Biochemist: The target is the type IX secretion system membrane protein PorP/SprF.

Its sequence is: MERLSKDRFRDGAYWFENPQATRYFFAPNALSLEKKQGYYQNIWILFNNVNYGLTERFSIGGGMIPLFLFGAESSPVWILPKVTFPIQDGRFHVGAGAMLGGLVGEDTESLGLLYGVGTYGDRDRNMTLGIGYGYAGEDISTSPLVNLSGMWRTGPRVTLLTENYFIPEADMAGLLSIGARRTYERFAVDFGLVKPLGEDTDEVIAIPWLGVTMPFGRP

The starting minibinder is: MKKIKAFLLSFLIFFFKNGPPYHFLKRLYKHFHHDPEKKKFLEKVQKYYDKIIEILEKQLEKVEKSN

A model of the two together, with the target as the first chain:
Amino acid sequence: MERLSKDRFRDGAYWFENPQATRYFFAPNALSLEKKQGYYQNIWILFNNVNYGLTERFSIGGGMIPLFLFGAESSPVWILPKVTFPIQDGRFHVGAGAMLGGLVGEDTESLGLLYGVGTYGDRDRNMTLGIGYGYAGEDISTSPLVNLSGMWRTGPRVTLLTENYFIPEADMAGLLSIGARRTYERFAVDFGLVKPLGEDTDEVIAIPWLGVTMPFGRP
Amino acid sequence: MKKIKAFLLSFLIFFFKNGPPYHFLKRLYKHFHHDPEKKKFLEKVQKYYDKIIEILEKQLEKVEKSN
């Protein structure tokens, strides 16, 4: 650290700006990446995402699974546009975006999600309510997907995370996750557990979430 | 490299066949299969999901045959 701000000292420790404030495990919130800032995220060595702030309010990401690039007939890819707007001086933000997915190659398919989000809180401690509709080809789902996620930074290097999805019209069938992020100087590591919610899922064991994120373009 | 590729392919196939997303999709289908519009949508999602598994299985067969 070549520069220290006295405003970032809390409880006898320096709290550097949260480099991963715009997402939970994967789900975006309504906070924006700064212009010319981004991150690379890897999940289970297999899923690769990049997100980049193009303006103060617009970011775009994309990702793929490299194993599909080595001899597969088709590869899944996705694009992650997001736009955000402050409503109340950095305490309440709203946004909208999409996960525009598909197969490219010999097979061409499209599958994705269109969503809106509201985020209450600051960059260190916030919660998000999201509502989205899936699409497959030209068809759009008539049942909303609800996201309820949050982060609670407990220290300079540790943030607690939860990221949850529900479909209210399906008796709150969903995916639950909880875990933590350990932030290092040049990267962060996410650990968590993911479990399906709903009838006949009690016997399904939780699966670990393991992710590494490297921010870039930081001031 | 072939051993690592085979391991990663096997893990992905296991994840898509047995992981939380698979069970979530099955739960939705069980709940909505009586609704023609929602059933149609879920069948399209399932087709995409099965296609991903099929592609992975073909790649694994190629790796195992090359040994």

Structural biologist: All the structures and binding outcomes here are computed predictions, not measurements.

Biochemist: In the first round, is the binder's F24L+Y48F variant better, worse, or the same as the starting design?

Structural biologist: It's predicted to be better and becomes the running best. In helix 2, L24 keeps target A173, G174 and L175 but loses I167. In helix 3, F48 retains tyrosine's contacts with target G102, L103, E109 and L111, suggesting the hydroxyl is dispensable. Neither substitution can take sole credit.

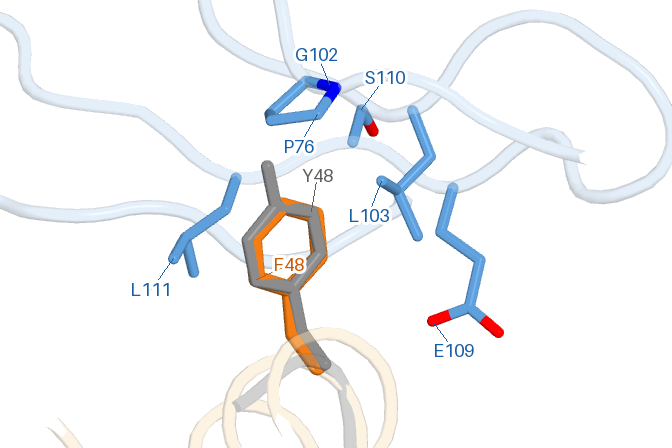
Y48F, with the old side chain gray, the new one orange, and target residues including G102, L103 and L111 blue. Throughout, dashed lines are the polar contacts of just the one model drawn; the discussion ignores those that don't recur across predictions.

Biochemist: Can I order F32V+K44H+K47V+K62E without worrying about losing binding?

Structural biologist: No, predicted binding drops. The smaller V32 loses target E169 and A170, while H44 trades a salt bridge with target D139 for hydrogen bonds. Either could matter; binder positions 47 and 62 hardly reach the target to begin with.

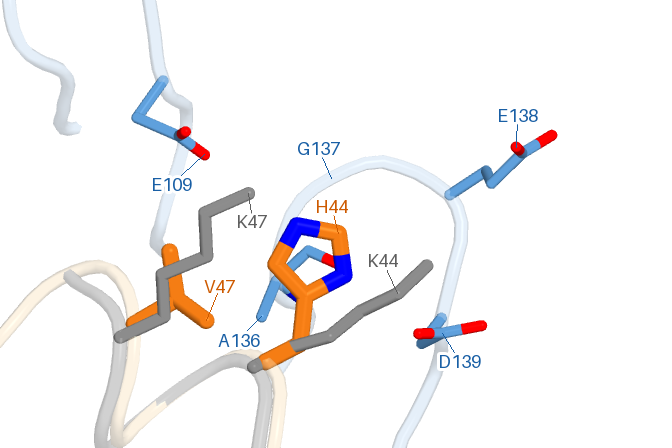
K44H+K47V near target E109, A136 and D139.

Biochemist: Is the H23L+F32H variant a stronger binder?

Structural biologist: No, it's modelled as weaker. L23 loses target V204 and only grazes P196, while H32 keeps target E169 but loses A170. Both seem to cover their patches less fully.

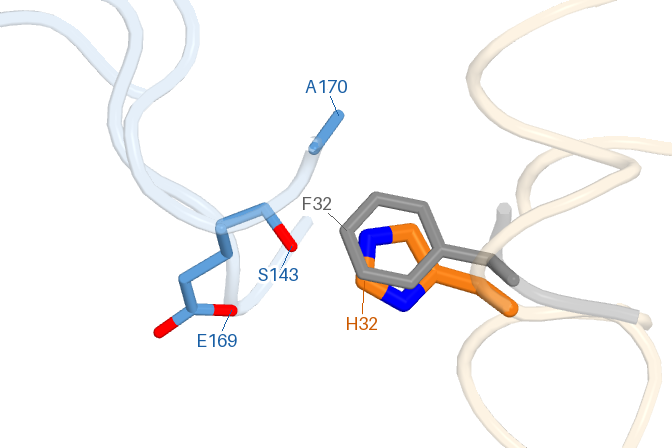
F32H beside target S143, E169 and A170.

Biochemist: Is binding impaired by R27K+H31N+F41S+I55T?

Structural biologist: Yes, severely in the prediction, which cannot place this binder reliably. In the running best, F41 lies across target G134 to A136 and D139 to S141, and I55 meets target F68 and S74. Small polar replacements may sacrifice that packing, but the helix 2 substitutions could also contribute.

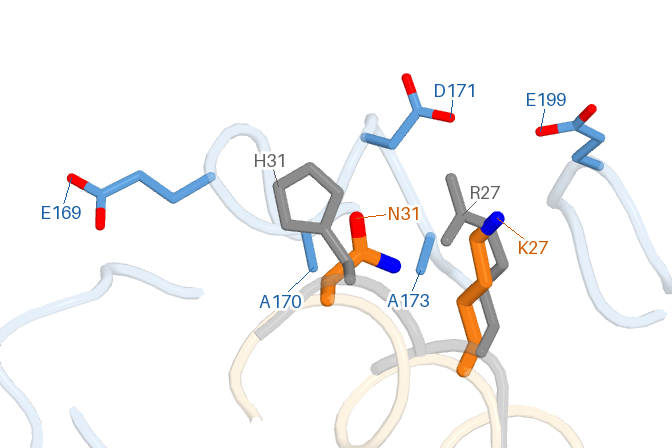
R27K+H31N with target E169, A170, D171 and E199.

Biochemist: Is binding better after K5I+P20V+R27K+L28A, or not?

Structural biologist: It's predicted to be worse. K27 lacks arginine's salt bridges to target D171 and E199, and A28 scarcely reaches target I167. V20 exchanges target V194 for L175, and I5 loses the hydrogen bond to target F70's backbone. These effects can't be separated here.

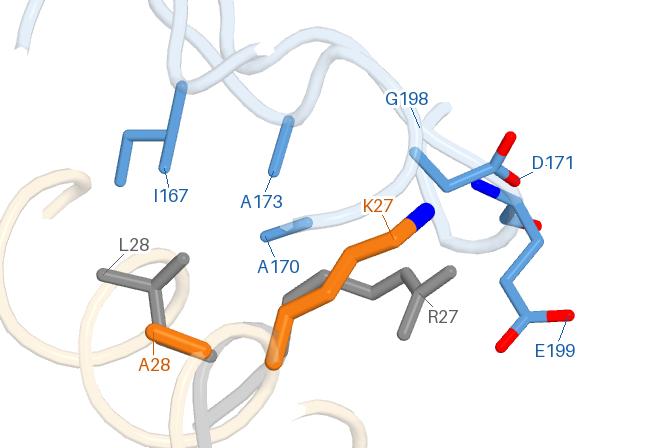
R27K+L28A near target I167, D171, A173 and E199.

Biochemist: What would you expect if R27E+H31Q+K51R+L56A were applied?

Structural biologist: Expect stronger binding, probably; all four carry forward. R51 forms salt bridges with target E73 and E106, replacing lysine's bridge to D107. E27 gives up arginine's bridges and rests against target A173 and G198. Q31 keeps target A170, and A56 keeps target F68. Arginine's broad charged tip may suit the acidic patch near position 51, though it isn't tested alone.

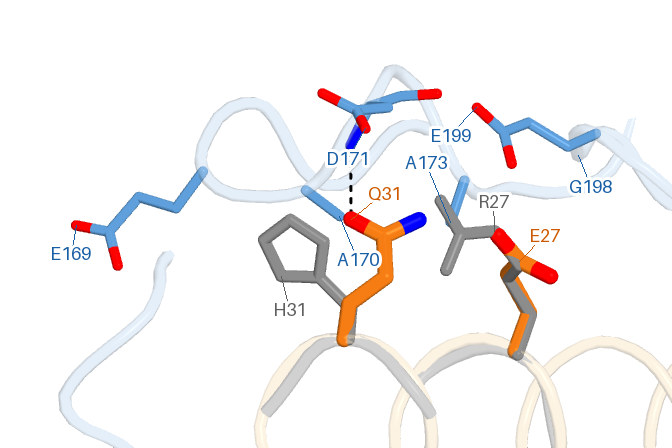
R27E+H31Q beside target A170, A173, G198 and E199.

Biochemist: Is P20G+E27D+F32V+K40R better, worse, or the same as the running best?

Structural biologist: Worse in the model. G20 gives up most of proline's packing against target V194 to P196 and I207, and V32 only brushes target E169. D27 brings its negative charge close to target E199, while R40 preserves the bridge to target D139. Lost packing and repulsion are both plausible causes.

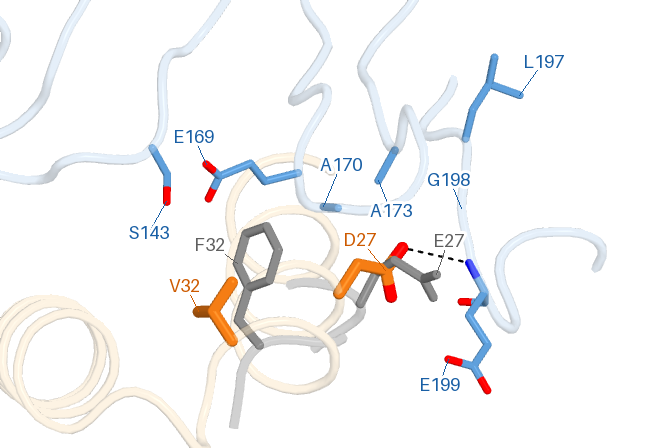
E27D+F32V near target E169, A170, G198 and E199.

Biochemist: Can I order K5H+E27I without losing binding?

Structural biologist: Yes, predicted binding holds about steady, so the running best stays. H5 retains target L67 but loses the bond to F70. I27 still meets target A173 and G198 and adds T201, suggesting position 27 doesn't need a negative charge.

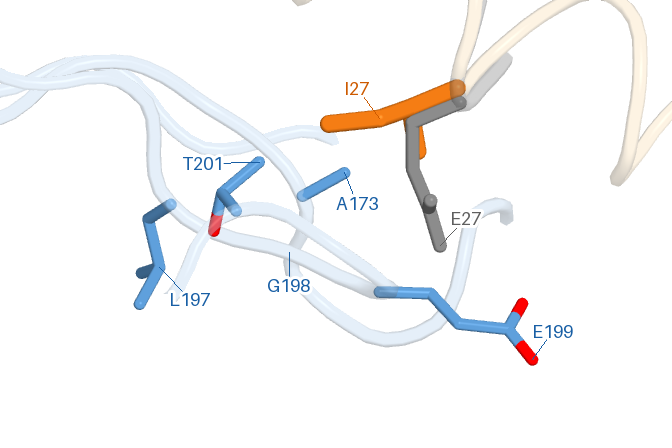
E27I beside target A173, G198 and T201.

Biochemist: Is the K5I+G19S variant a stronger binder?

Structural biologist: Yes, it's computed to be stronger, and both substitutions are kept. In helix 1, I5 lies against target F70 instead of bonding to its backbone. Nearby, binder L12, F15 and F16 gain target L67, F47 and I65 respectively, though binder L8 loses target I45 and L46. The helix may settle better on this hydrophobic surface. S19, in a loop, makes no lasting contact, so any contribution is probably indirect.

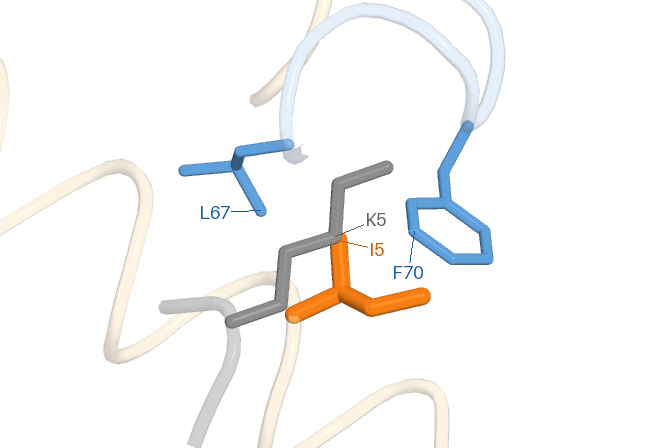
K5I beside target L67 and F70.

Biochemist: Is binding impaired by F16L+H23Y?

Structural biologist: No, predicted binding is preserved, but neither is adopted. L16 loses target I65 and only skims F47, while Y23 keeps target P196 and exchanges V204 for I207. Both may be tolerated, or their effects may cancel.

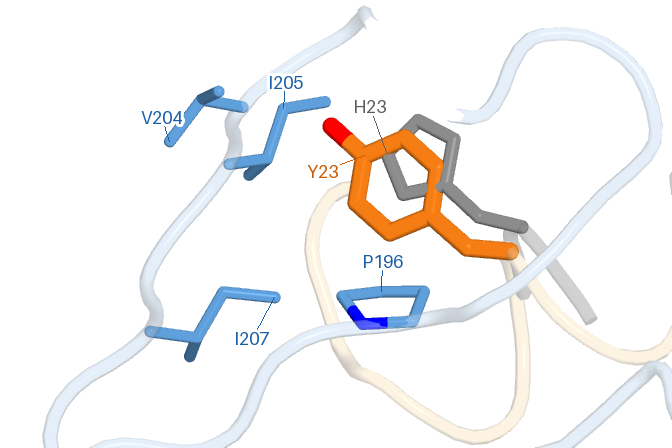
H23Y near target P196, V204 and I207.

Biochemist: Is binding better after I5K+L24F+Q31H+F48Y, or not?

Structural biologist: It's modelled as worse. This round restores four starting residues. K5 regains its hydrogen bond to target F70 but gives up isoleucine's packing, F24 recovers target I167, and H31 and Y48 bond to the backbones of target A170 and G102. Elsewhere, binder F16 loses target I65, and binder K30 loses its bridge to target E199. The extra hydrogen bonds apparently don't compensate.

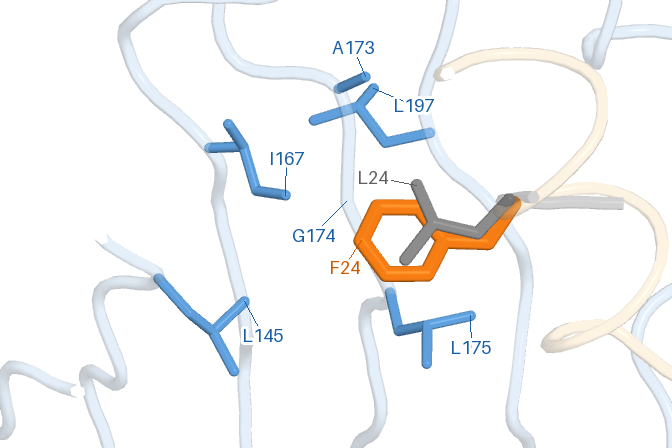
L24F among target I167, A173, G174 and L175.

Biochemist: What would you expect from M1S+H23Y?

Structural biologist: Expect roughly unchanged binding, so the running best stands. Position 1 has no stable target contact with either residue. Y23 again keeps target P196 and swaps V204 for I207, which looks like an even trade.

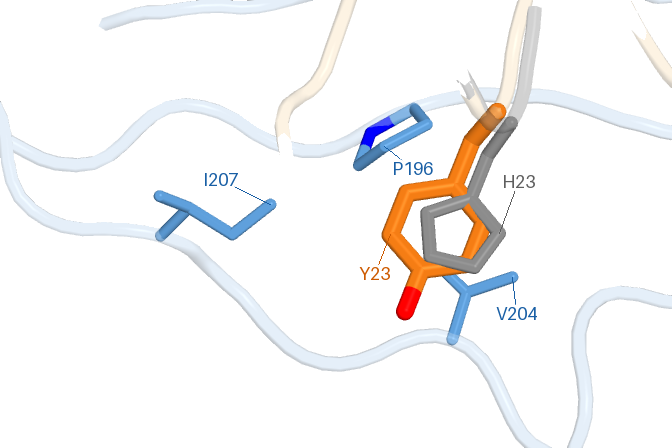
H23Y with target P196, V204 and I207.

Biochemist: Is K38F+R51M better, worse, or the same as the running best?

Structural biologist: Worse, the prediction says. F38 rests on target S143 but loses the salt bridge to E169. M51 keeps target L103 but cannot pair with the charges on E73 and E106. Helix 3 thus sheds two positive charges facing acidic loops, which probably explains the drop.

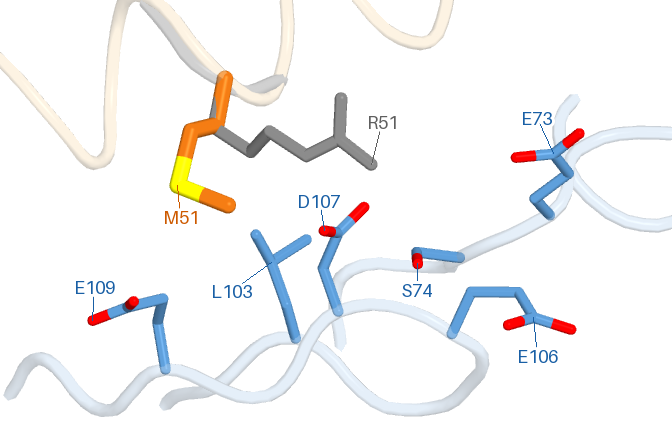
R51M near target E73, L103, E106 and D107.

Biochemist: Can I order F15Q+H23Y without worrying about binding?

Structural biologist: Yes, it's expected to hold steady, without displacing the running best. Q15 keeps target W44 and L46 but loses F47, while Y23 adds target I207 to P196 and V204. Since H23Y looks neutral in earlier rounds, position 15 seems not to need a ring.

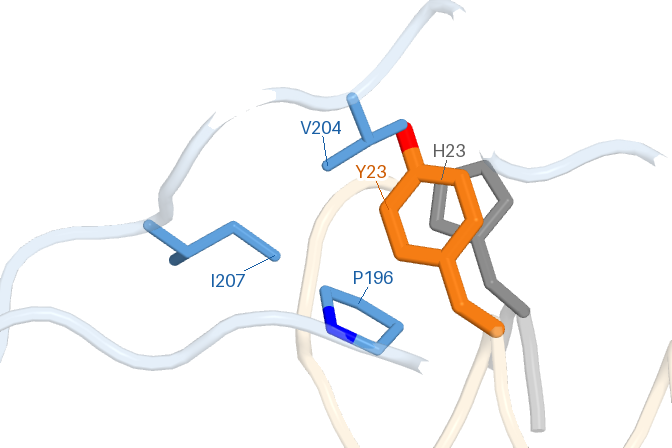
H23Y alongside target P196, V204 and I207.

Biochemist: Is the L24M+K38E+F41Y+Q59Y variant a stronger binder?

Structural biologist: No, it's predicted to be weaker. E38 reverses a charge, replacing the bridge to target E169 with hydrogen bonds to S141 and T142. Y59 loses glutamine's bonds to the backbones of target L67 and F70. M24 loses target A173, whereas Y41 keeps its patch and adds target D139. The losses at 38 and 59 are plausible causes, but neither is isolated.

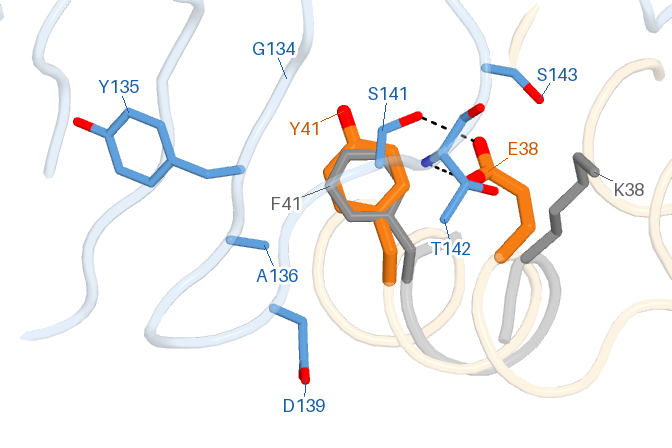
K38E+F41Y near target Y135, D139, S141 and T142.

Biochemist: Is binding impaired by F15Q+V63T?

Structural biologist: No, it's preserved in the model, and neither carries forward. Q15 now only grazes target W44 and I207, and position 63 has no steady partner before or after. Phenylalanine's packing against target W44, L46 and F47 again appears dispensable.

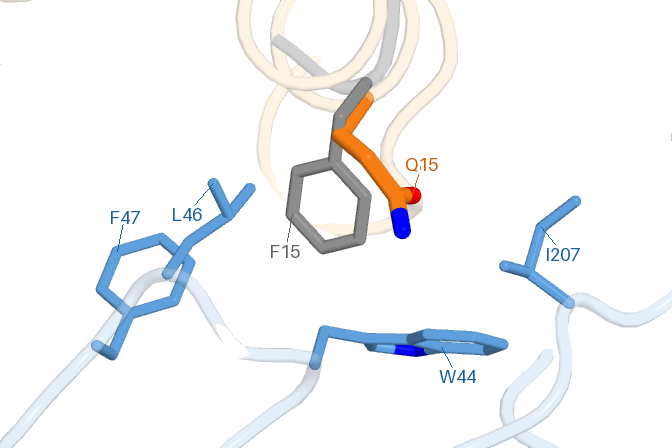
F15Q near target W44, L46, F47 and I207.

Biochemist: Which design is best overall?

Structural biologist: The one from round nine, carrying K5I+G19S+F24L+R27E+H31Q+Y48F+K51R+L56A. It's predicted to bind far better than the start, with a confidently modelled interface.

Its sequence is: MKKIIAFLLSFLIFFFKNSPPYHLLKELYKQFHHDPEKKKFLEKVQKFYDRIIEIAEKQLEKVEKSN

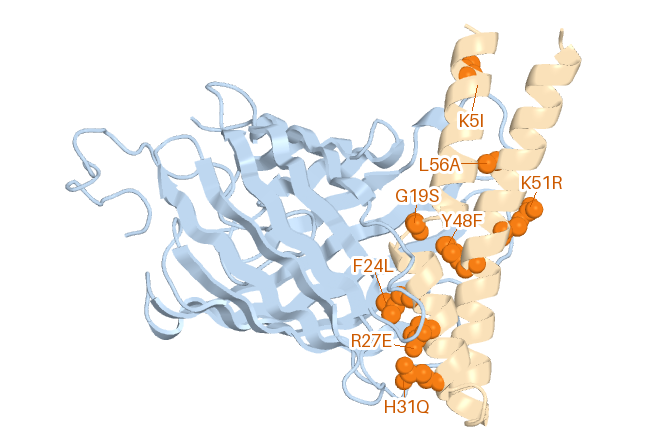
The final complex, with the target pale blue, the binder pale orange, and side chains that differ from the start as orange spheres.

Biochemist: What does this target want from a binder?

Structural biologist: The predictions favor hydrophobic packing from all three helices, with positive charges facing the target's acidic loops. Because the substitutions come in groups, preferences at single positions are inferences.

In helix 1, they favor nonpolar I5, L8, L9 and L12 against the target patch around L67 and F70. In helix 2, binder P20 covers target V194, P196 and I207, binder L24 covers target A173 to L175, and binder L28 and F32 meet target I167. In helix 3, they favor the rings of binder F41 and F48 over the target strands at G134 and G102. Binder K38, K44 and R51 pair with target E169, D139, and E73 plus E106 respectively, while binder Q59 bonds to the target backbone.

There seems to be room for glutamine at binder position 15, tyrosine at 23 and isoleucine at 27. The predictions disfavor combinations that replace binder P20 or F32, shrink L28, put small polar residues at 41 and 55, or remove the positive charges at 38, 44 and 51.